Q: The target is a cupin domain-containing protein from Rhodocyclales, with this sequence: MIFRHNDMHVEHKTGIHDGQGEVSLRYLIERNTHPNLRLLTWMHVAPGASVGLHHHRLETEYYLLLKGAVRVNDNGSISDMHAGDLLQTASGQGHALENIGDETADLLVFVVTHAEHPLNTRSSV

The starting binder is an antibody Fv: VH: QVQLLESGGGLVQPGGSLRLSCAASGFTEDLPHMSWVRQAPGKGLEWVSGIFGSGRATYYADSVKGRFTISRDNSKNTLYLQMNSLRAEDTAVYYCARIENVLFTPTGFSYWGQGTLVTVSS VL: QSVLTQPPSASGTPGQRVTISCSGSSSNIEDHSVSWYQQLPGTAPKLLIYKNDERPSGVPDRFSGSKSGTSASLAISGLQSEDEADYYCSAQDSSINGTVFGGGTKLTVL

Backbone model:
């Protein structure tokens, strides 16, 4: 099944997770359509915009930088990412991101839930 | 430690122009998020303009859009506010203010200068 | 044209607890963190509360913040004479891609 670009839901945010500036999220699949893939988005971060520091529980989030330059807080460590770099934030860890470039940064962002996540636990049957 | 010092205020006639500067010292290599906030005599705080990242993301209050321009020169650690077509209601003390590194929070203005007075009158 | 509404004044006597309200909307207080600023006469504002309820180093724990829906509150317990100041709430506002302030509350210590 092909998910067409023009049929995808786009959400525009300012100050996501107490960050600054404009971020848009293109949902490549609808939320809650897969038991363990909670989120699959194409994220656009305006120049100088940021995603504020937040923590994940019972899930792992991945940021793949497709285009641009970003600086991240990787669970307390500040590092720069270049195109092709992947940031993994595991359960109990936090991250933040800032676009340090002059152009929009493009990221593929996805979240994998752990087997014990309440939405996906088989043992609760 | 971060210090902010505003300058360039003064008396100007309506329709005139001024350029405010905010010299910053103690900046790290991080790209600061800065704003101008003004306070008319005996009145409250009003956010005027903000600049994020490398200086490409700029935002303005409706009351100043098209008349004011925020900019930054990172090589000089200096924030600017170019104010054109000044009006009497622009009379205020102008503060520069900085959000600390957004990668750690807080999201509030942690540092303020002491302000520079702009008076717009005939 | 502040979109955040504060009472213009508040008062209390030493030792009392005083609260200052801040009323906004979904585009600001509901969706974004609230900060509070103290401004003593003749001085620049000082950050008092950030992230709704967190205190910067050096701010006494008798200052506390809270948020519910589109409203926020600053509480000052054990009121002291040096708390006499103007207090401002603030939040980001997605409708303007910027920051908004409340109109300010003048606190008088009787």
């Amino acid at each position: 099944m092909i998910f067409r670009h023009n049929d995808m839901h786009v959400e525009h945010k300012t100050g996501i997770h107490d960050g600054q500036g404009e971020v848009s999220l293109r949902y490549l699949i609808e939320r809650n359509t897969h038991p363990n893939l909670r989120l699959l988005t194409w994220m656009h971060v305006a120049p100088g915009a940021s995603v504020g520091l937040h923590h994940h529980r019972l899930e792992t989030e991945y940021y793949l930088l497709l285009k641009g330059a970003v600086r991240v807080n990787d669970n307390g460590s500040i590092s720069d990412m270049h195109a092709g770099d992947l940031l993994q934030t595991a359960s109990g860890q936090g991250h933040a991101l800032e676009n340090i470039g002059d152009e929009t940064a493009d990221l593929l962002v996805f979240v994998v839930t752990h087997a014990e996540h309440p939405l996906n636990t088989r043992s609760s049957v | 430690q971060v210090q902010l010092l505003e300058s360039g205020g003064g008396l100007v006639q309506p329709g005139g122009s001024l350029r405010l500067s905010c010299a910053a010292s103690g900046f790290t290599e991080d790209l600061p998020h800065m704003s101008w906030v003004r306070q008319a005599p005996g009145k409250g705080l009003e956010w005027v303009s903000g600049i994020f990242g490398s200086g490409r993301a700029t935002y303005y209050a409706d009351s100043v859009k098209g008349r004011f321009t925020i900019s930054r020169d990172n090589s000089k650690n200096t924030l600017y506010l170019q104010m054109n077509s000044l009006r009497a209601e622009d009379t205020a003390v102008y503060y520069c203010a900085r959000i600390e590194n957004v990668l750690f929070t807080p999201t509030g203005f942690s540092y303020w200068g002491q302000g520079t007075l702009v008076t717009v009158s005939s | 044209q502040s979109v955040l509404t504060q009472p213009p004044s508040a008062s209390g006597t030493p030792g009392q607890r005083v609260t200052i309200s801040c009323s906004g909307s979904s585009s600001n207080i509901e969706d974004h963190s609230v900060s509070w600023y103290q401004q003593l006469p003749g001085t620049a504002p000082k950050l008092l509360i950030y992230k709704n309820d967190e205190r910067p180093s050096g701010v006494p724990d008798r200052f506390s913040g809270s948020k519910s829906g589109t409203s926020a509150s600053l509480a000052i317990s054990g009121l002291q004479s040096e708390d006499e100041a103007d207090y401002y709430c603030s939040a980001q506002d997605s409708s303007i891609n910027g920051t908004v302030f409340g109109g300010g509350t003048k606190l008088t210590v009787l």

Where do they meet?

A: All structures and outcomes here are computed predictions, with no binding measured experimentally. Numbering runs sequentially along each chain. The heavy-chain loops reach target strand residues including Arg71, Ile78, Ala96, Leu97 and Glu98, plus the loop around Asp102. The light chain meets the target between Thr14 and Glu22.

Q: What does mutating heavy-chain Ile99 to Lys, in CDR-H3, do?

A: The modelled interface improves greatly, and this variant becomes the current lead. Either side chain only grazes the target's Gln20, so direct contact does not explain the gain. Elsewhere, heavy-chain Arg56 settles against the target's Gly48 and Ile100, while heavy-chain His33 loses its hydrogen bond to the target's Glu98. Lysine may act indirectly, by shifting the surrounding loops.

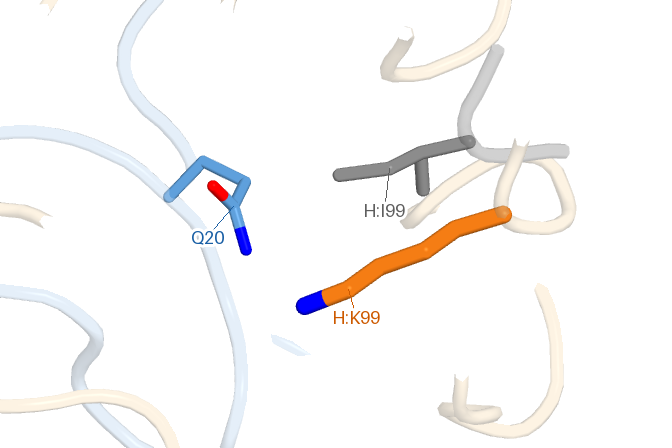
Heavy-chain Ile99 to Lys beside target Gln20, with the old side chain gray, the new one orange and target residues blue. Each close-up shows one of several predicted models, with close polar atoms joined by dashes; the text goes by what most predictions agree on, which may be fewer bonds.

Q: And light-chain Ser94 to Gly, in CDR-L3?

A: The modelled interface is essentially unchanged, so the current lead stays. Serine and glycine both just brush the target's Thr14, suggesting that the hydroxyl contributes little.

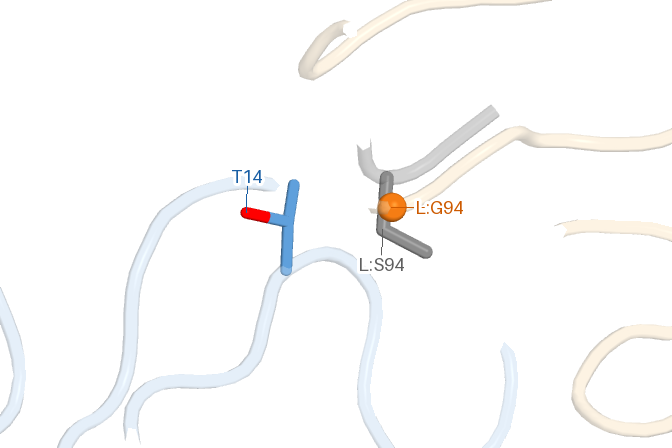
Light-chain Ser94 to Gly, with target Thr14.

Q: What about heavy-chain Gly53 to Phe, in CDR-H2?

A: The modelled interface deteriorates sharply. Glycine lies lightly against the target's Gly48 and Glu98. The new ring presses on Glu98, but heavy-chain His33 loses its hold on the target's Gln20, and heavy-chain Phe52 leaves Gly48. Added bulk probably displaces these neighbours.

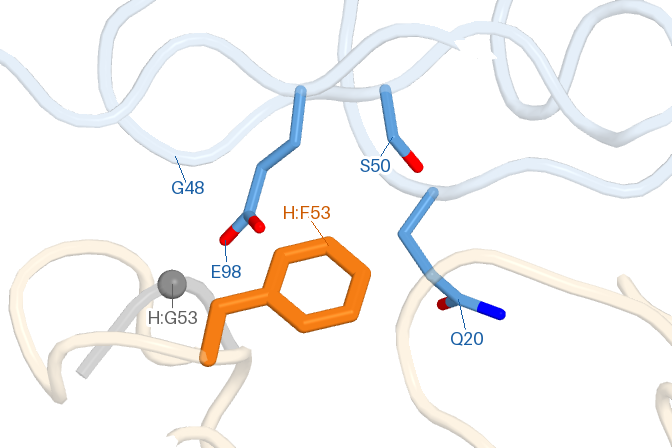
Heavy-chain Gly53 to Phe, with target Gln20, Gly48, Ser50 and Glu98.

Q: How do heavy-chain Pro32 to Tyr, Asn101 to Ser and Pro106 to Asn fare together?

A: With these mutations the modelled interface deteriorates. Position 32, in CDR-H1, has no steady target contact either way. In CDR-H3, Ser101 gains only a glancing contact with the target's Glu98, and Asn106 loosens the contact proline made with the target's Asp18. The hydrogen bond from heavy-chain His33 to the target's Gln20 also disappears. No single mutation can be blamed.

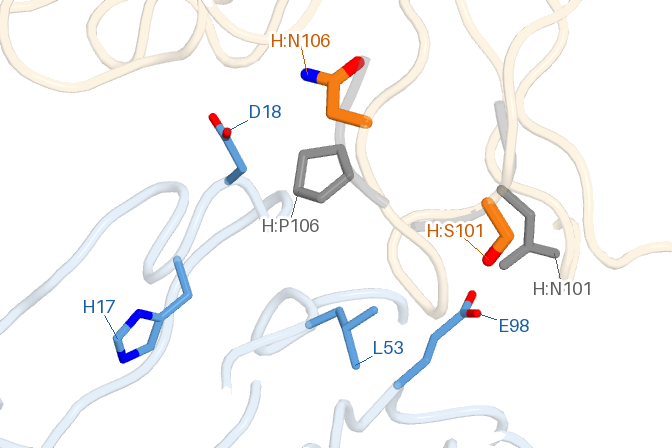
Heavy-chain Pro106 to Asn and Asn101 to Ser, with target His17, Asp18, Leu53 and Glu98.

Q: What follows from heavy-chain Phe52 to Asn and Arg56 to Asp, with light-chain His32 to Thr?

A: The modelled interface deteriorates severely, and no reliable binding arrangement is predicted. In the current lead's CDR-H2, Phe52 rests on the target's Gln20 and Gly48, while Arg56 hydrogen-bonds to the backbone of the target's Ile100 and Gly101 and forms a salt bridge with Asp102. His32, in CDR-L1, covers the target's Gly15. Putting an acid where arginine paired with Asp102 could cause repulsion, though all three mutations remain suspects.

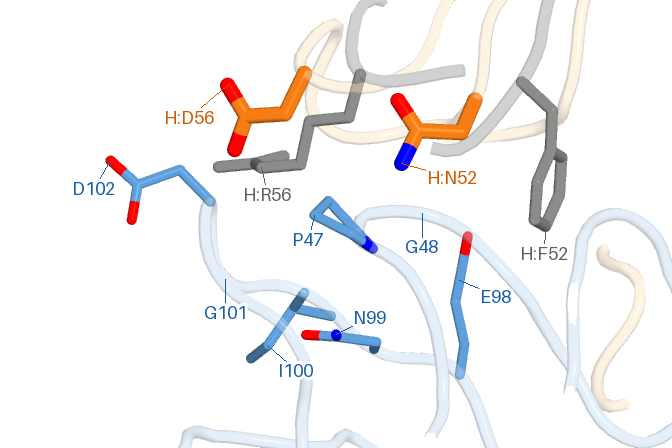
Heavy-chain Arg56 to Asp and Phe52 to Asn, with target Pro47, Gly48 and Glu98 through Asp102.

Q: What happens with light-chain Asn97 to Trp, in CDR-L3?

A: The modelled interface deteriorates. Asparagine touches the target's Thr14 and hydrogen-bonds to Glu22. Tryptophan lies against both but loses the bond, so extra surface seems a poor substitute for a well-placed donor beside this carboxylate.

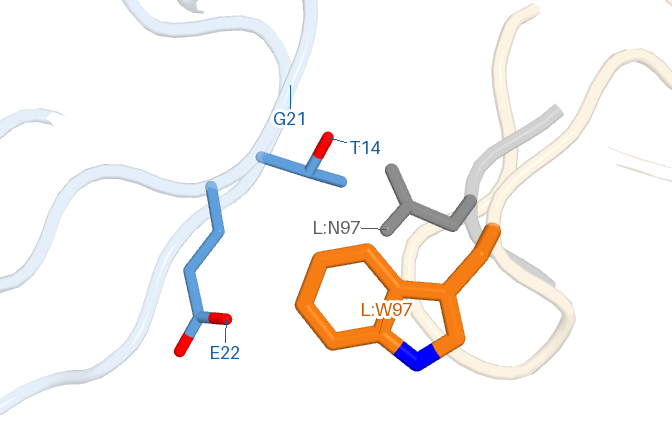
Light-chain Asn97 to Trp, with target Thr14, Gly21 and Glu22.

Q: And heavy-chain Phe52 to Ile and Ala57 to Tyr, with light-chain Asn97 to Asp?

A: A large deterioration of the modelled interface follows, leaving the binder's placement uncertain. Isoleucine removes the flat ring that met the target's Gln20 and Gly48. Tyrosine adds bulk in CDR-H2, where alanine just reached the target's Pro47, and aspartate puts a negative charge where asparagine bonded to the target's Glu22. Any of these could contribute.

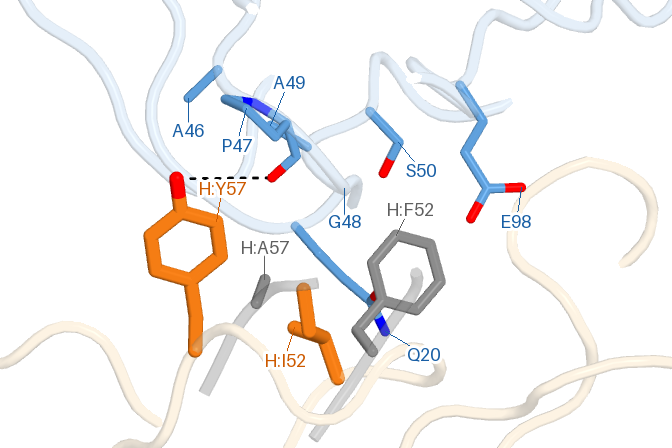
Heavy-chain Phe52 to Ile and Ala57 to Tyr, with target Gln20, Ala46 through Ser50, and Glu98.

Q: What about heavy-chain Arg56 to Tyr, Val102 to Pro and Leu103 to Phe?

A: The modelled interface deteriorates markedly. Tyr56 touches the target's Gly101 and Asp102 but lacks arginine's salt bridge and hydrogen bonds. In CDR-H3, Pro102 trades valine's contact with the target's Ser50 for a backbone hydrogen bond with Leu53. Phe103 keeps leucine's partners, the target's Arg71, Asn73, Ile78, Ala96 and Leu97, and adds Glu98. The lost polar bonds may outweigh these gains, but the mutations cannot be separated.

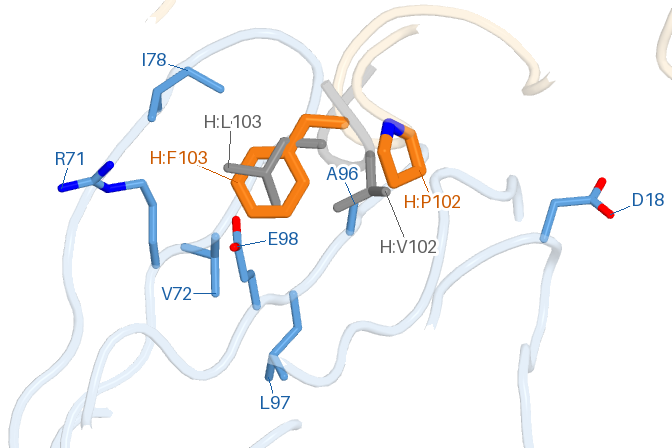
Heavy-chain Leu103 to Phe and Val102 to Pro, with target residues including Arg71, Ile78, Ala96 and Leu97.

Q: What does light-chain Gln92 to Asn, in CDR-L3, do?

A: The modelled interface deteriorates greatly. Glutamine hydrogen-bonds to the target's Gln20 and to the backbone of Gly19. Asparagine offers the same amide on a side chain one carbon shorter, and merely skims that loop. Reach appears to matter as much as chemistry here.

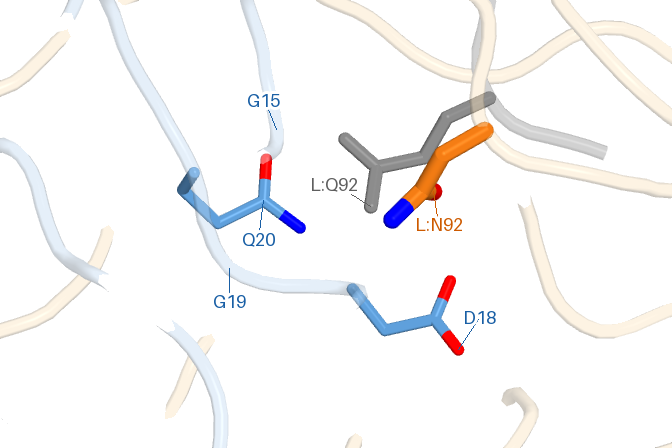
Light-chain Gln92 to Asn, with target Gly15, Asp18, Gly19 and Gln20.

Q: And heavy-chain His33 to Arg, in CDR-H1?

A: Here the modelled interface deteriorates. Histidine both leans on the target's Gln20 and hydrogen-bonds to it, whereas arginine keeps the contact without the bond. Heavy-chain Arg56 also lets go of the target's Gly48 and Ile100. The compact ring probably places its polar atoms better than the long, flexible side chain does.

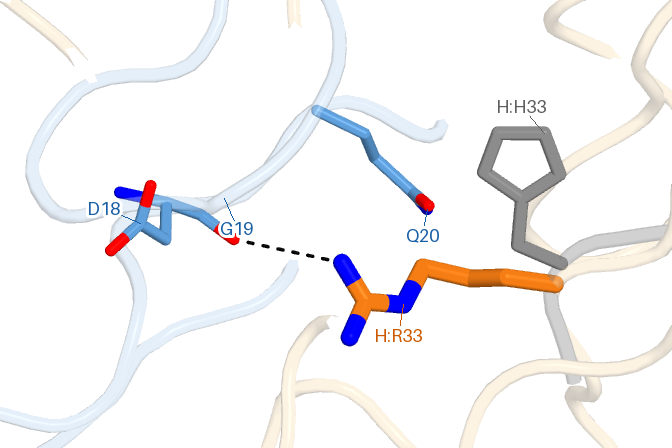
Heavy-chain His33 to Arg, with target Asp18, Gly19 and Gln20.

Q: How does the variant with heavy-chain Phe52 to Tyr, Phe104 to Glu and Pro106 to Asn fare?

A: Its modelled interface deteriorates. Tyr52 preserves the ring's contacts with the target's Gln20 and Gly48 and adds Gly21. In CDR-H3, however, Glu104 scarcely reaches the target's Ile78, which phenylalanine covered, and Asn106 gives up proline's contact with the target's Asp18. A charged group is a poor match for isoleucine, so lost nonpolar contact is a plausible cause, though none of the mutations is isolated.

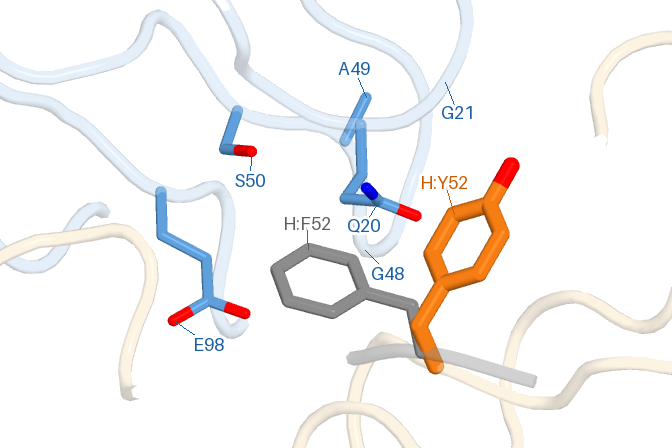
Heavy-chain Phe52 to Tyr, with target Gln20, Gly21, Gly48 through Ser50, and Glu98.

Q: What about heavy-chain Val102 to Ile?

A: The modelled interface deteriorates steeply. Valine sits against the target's Ser50, while isoleucine finds no steady contact. Heavy-chain Arg56 also loses the target's Pro47 and Gly48 and its bond to the Gly101 backbone. One extra carbon may be enough to upset a close fit and shift the binder.

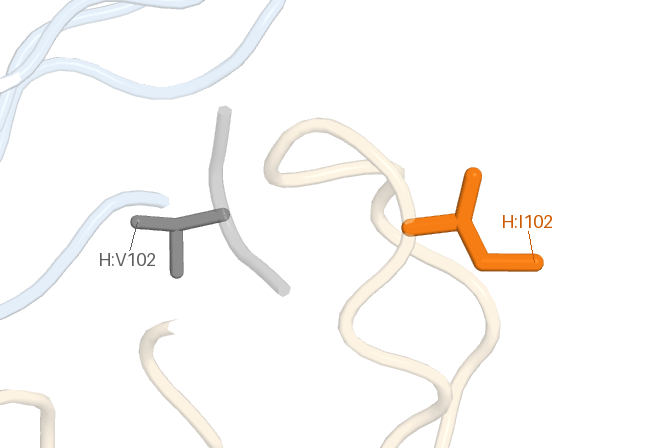
Heavy-chain Val102 to Ile, with the old binder laid onto the new pose and no target residue close enough to draw.

Q: What comes of heavy-chain Ser54 to Arg and Tyr59 to Thr, with light-chain Glu30 to Gly?

A: The modelled interface improves, and all three mutations join Lys99 in the current lead. The contacts do not explain why. In CDR-H2, Arg54 replaces a serine that had no steady contact and lies near the target's Arg71, a normally unfavorable pairing of like charges. Thr59 drops tyrosine's faint contact with the target's Gly21 and Glu22. Position 30, in CDR-L1, has no steady partner before or after. Credit belongs only to the combination.

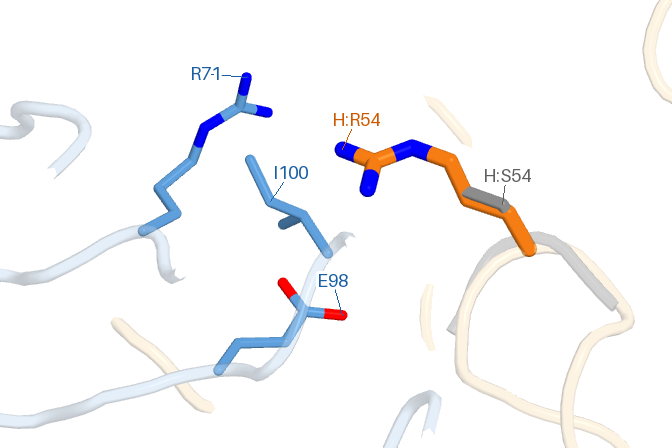
Heavy-chain Ser54 to Arg, with target Arg71, Glu98 and Ile100.

Q: And heavy-chain Gly53 to Pro?

A: The modelled interface deteriorates heavily. Like phenylalanine, proline presses against the target's Glu98, which glycine only brushed, and heavy-chain Val102 loses its contact with the target's Gly19. Both substitutions suggest that this position needs glycine's small size or its backbone freedom.

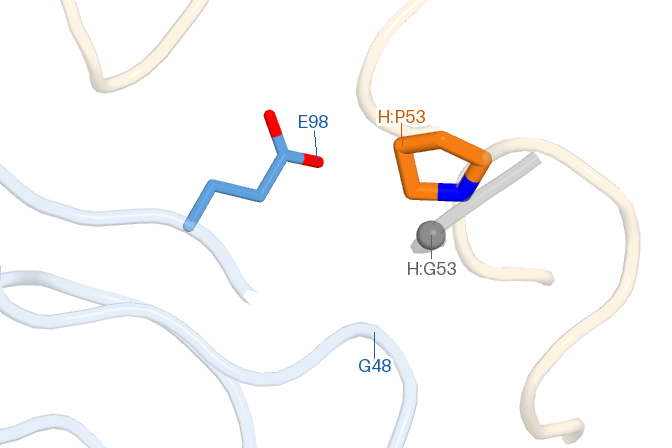
Heavy-chain Gly53 to Pro, with target Gly48 and Glu98.

Q: What happens with heavy-chain Leu103 to Asn, plus light-chain Ser33 to Thr and Ser94 to Pro?

A: Together they make the modelled interface deteriorate. Leucine nestles among the target's Arg71, Val72, Ile78, Ala96 and Leu97, with a backbone hydrogen bond to Asn73. Asparagine leaves this largely nonpolar patch for the target's Leu53, and heavy-chain Phe104 partly fills in. Thr33, in CDR-L1, keeps serine's hydrogen bonds to the target's Asp18, and Pro94 still only skims the target's Thr14. Losing leucine is the likeliest cause, though that remains an inference.

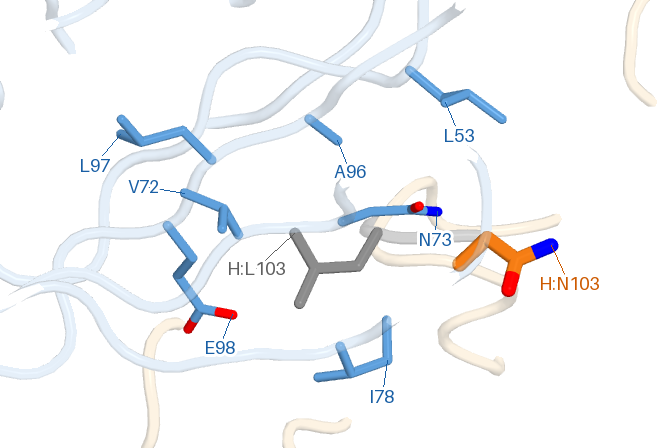
Heavy-chain Leu103 to Asn, with target residues including Leu53, Val72, Ile78, Ala96 and Leu97.

Q: What does heavy-chain Pro32 to Ile do?

A: The modelled interface holds about steady, and the mutation is not kept. Proline only grazes the target's Gln20 in the current lead, and isoleucine has no steady contact, so little seems to be at stake.

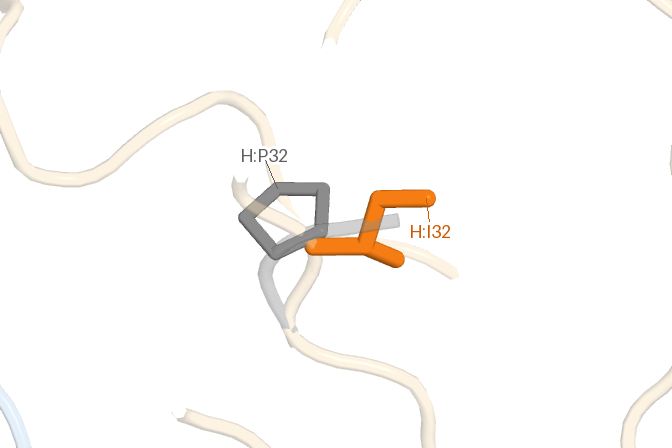
Heavy-chain Pro32 to Ile, with no target residue close enough to draw.

Q: Which design comes out best overall?

A: It carries heavy-chain Ser54 to Arg, Tyr59 to Thr and Ile99 to Lys, with light-chain Glu30 to Gly. Its modelled interface is confidently predicted and greatly improved over the start. Its sequence is: VH: QVQLLESGGGLVQPGGSLRLSCAASGFTEDLPHMSWVRQAPGKGLEWVSGIFGRGRATTYADSVKGRFTISRDNSKNTLYLQMNSLRAEDTAVYYCARKENVLFTPTGFSYWGQGTLVTVSS VL: QSVLTQPPSASGTPGQRVTISCSGSSSNIGDHSVSWYQQLPGTAPKLLIYKNDERPSGVPDRFSGSKSGTSASLAISGLQSEDEADYYCSAQDSSINGTVFGGGTKLTVL

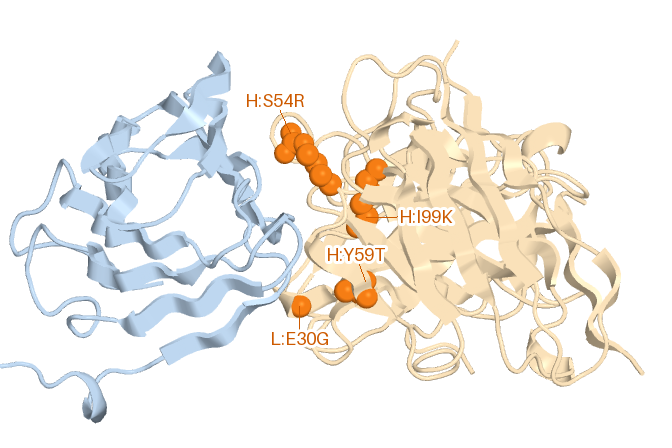
The final complex, with the target pale blue, the binder pale orange and side chains that differ from the start as orange spheres.

Q: What does this target want from a binder?

A: The predictions favor precisely placed polar groups along the target's Asp18 to Glu22 stretch: light-chain Ser33 for Asp18, the full reach of light-chain Gln92 for Gly19, heavy-chain His33 for Gln20, and light-chain Asn97 near Glu22. Close fit appears to call for heavy-chain Gly53 and Val102. Heavy-chain Lys99 is favored over isoleucine despite hardly touching the target.

With less certainty, since these positions change only in combinations, the predictions favor an aromatic ring at heavy-chain 52, heavy-chain Arg56 for the target's Asp102 loop, and nonpolar heavy-chain Leu103 and Phe104 for the patch around the target's Ile78. They argue against crowding the tight positions, shortening a bonding side chain, trading hydrogen bonds for bulk, or placing acids opposite the target's acids.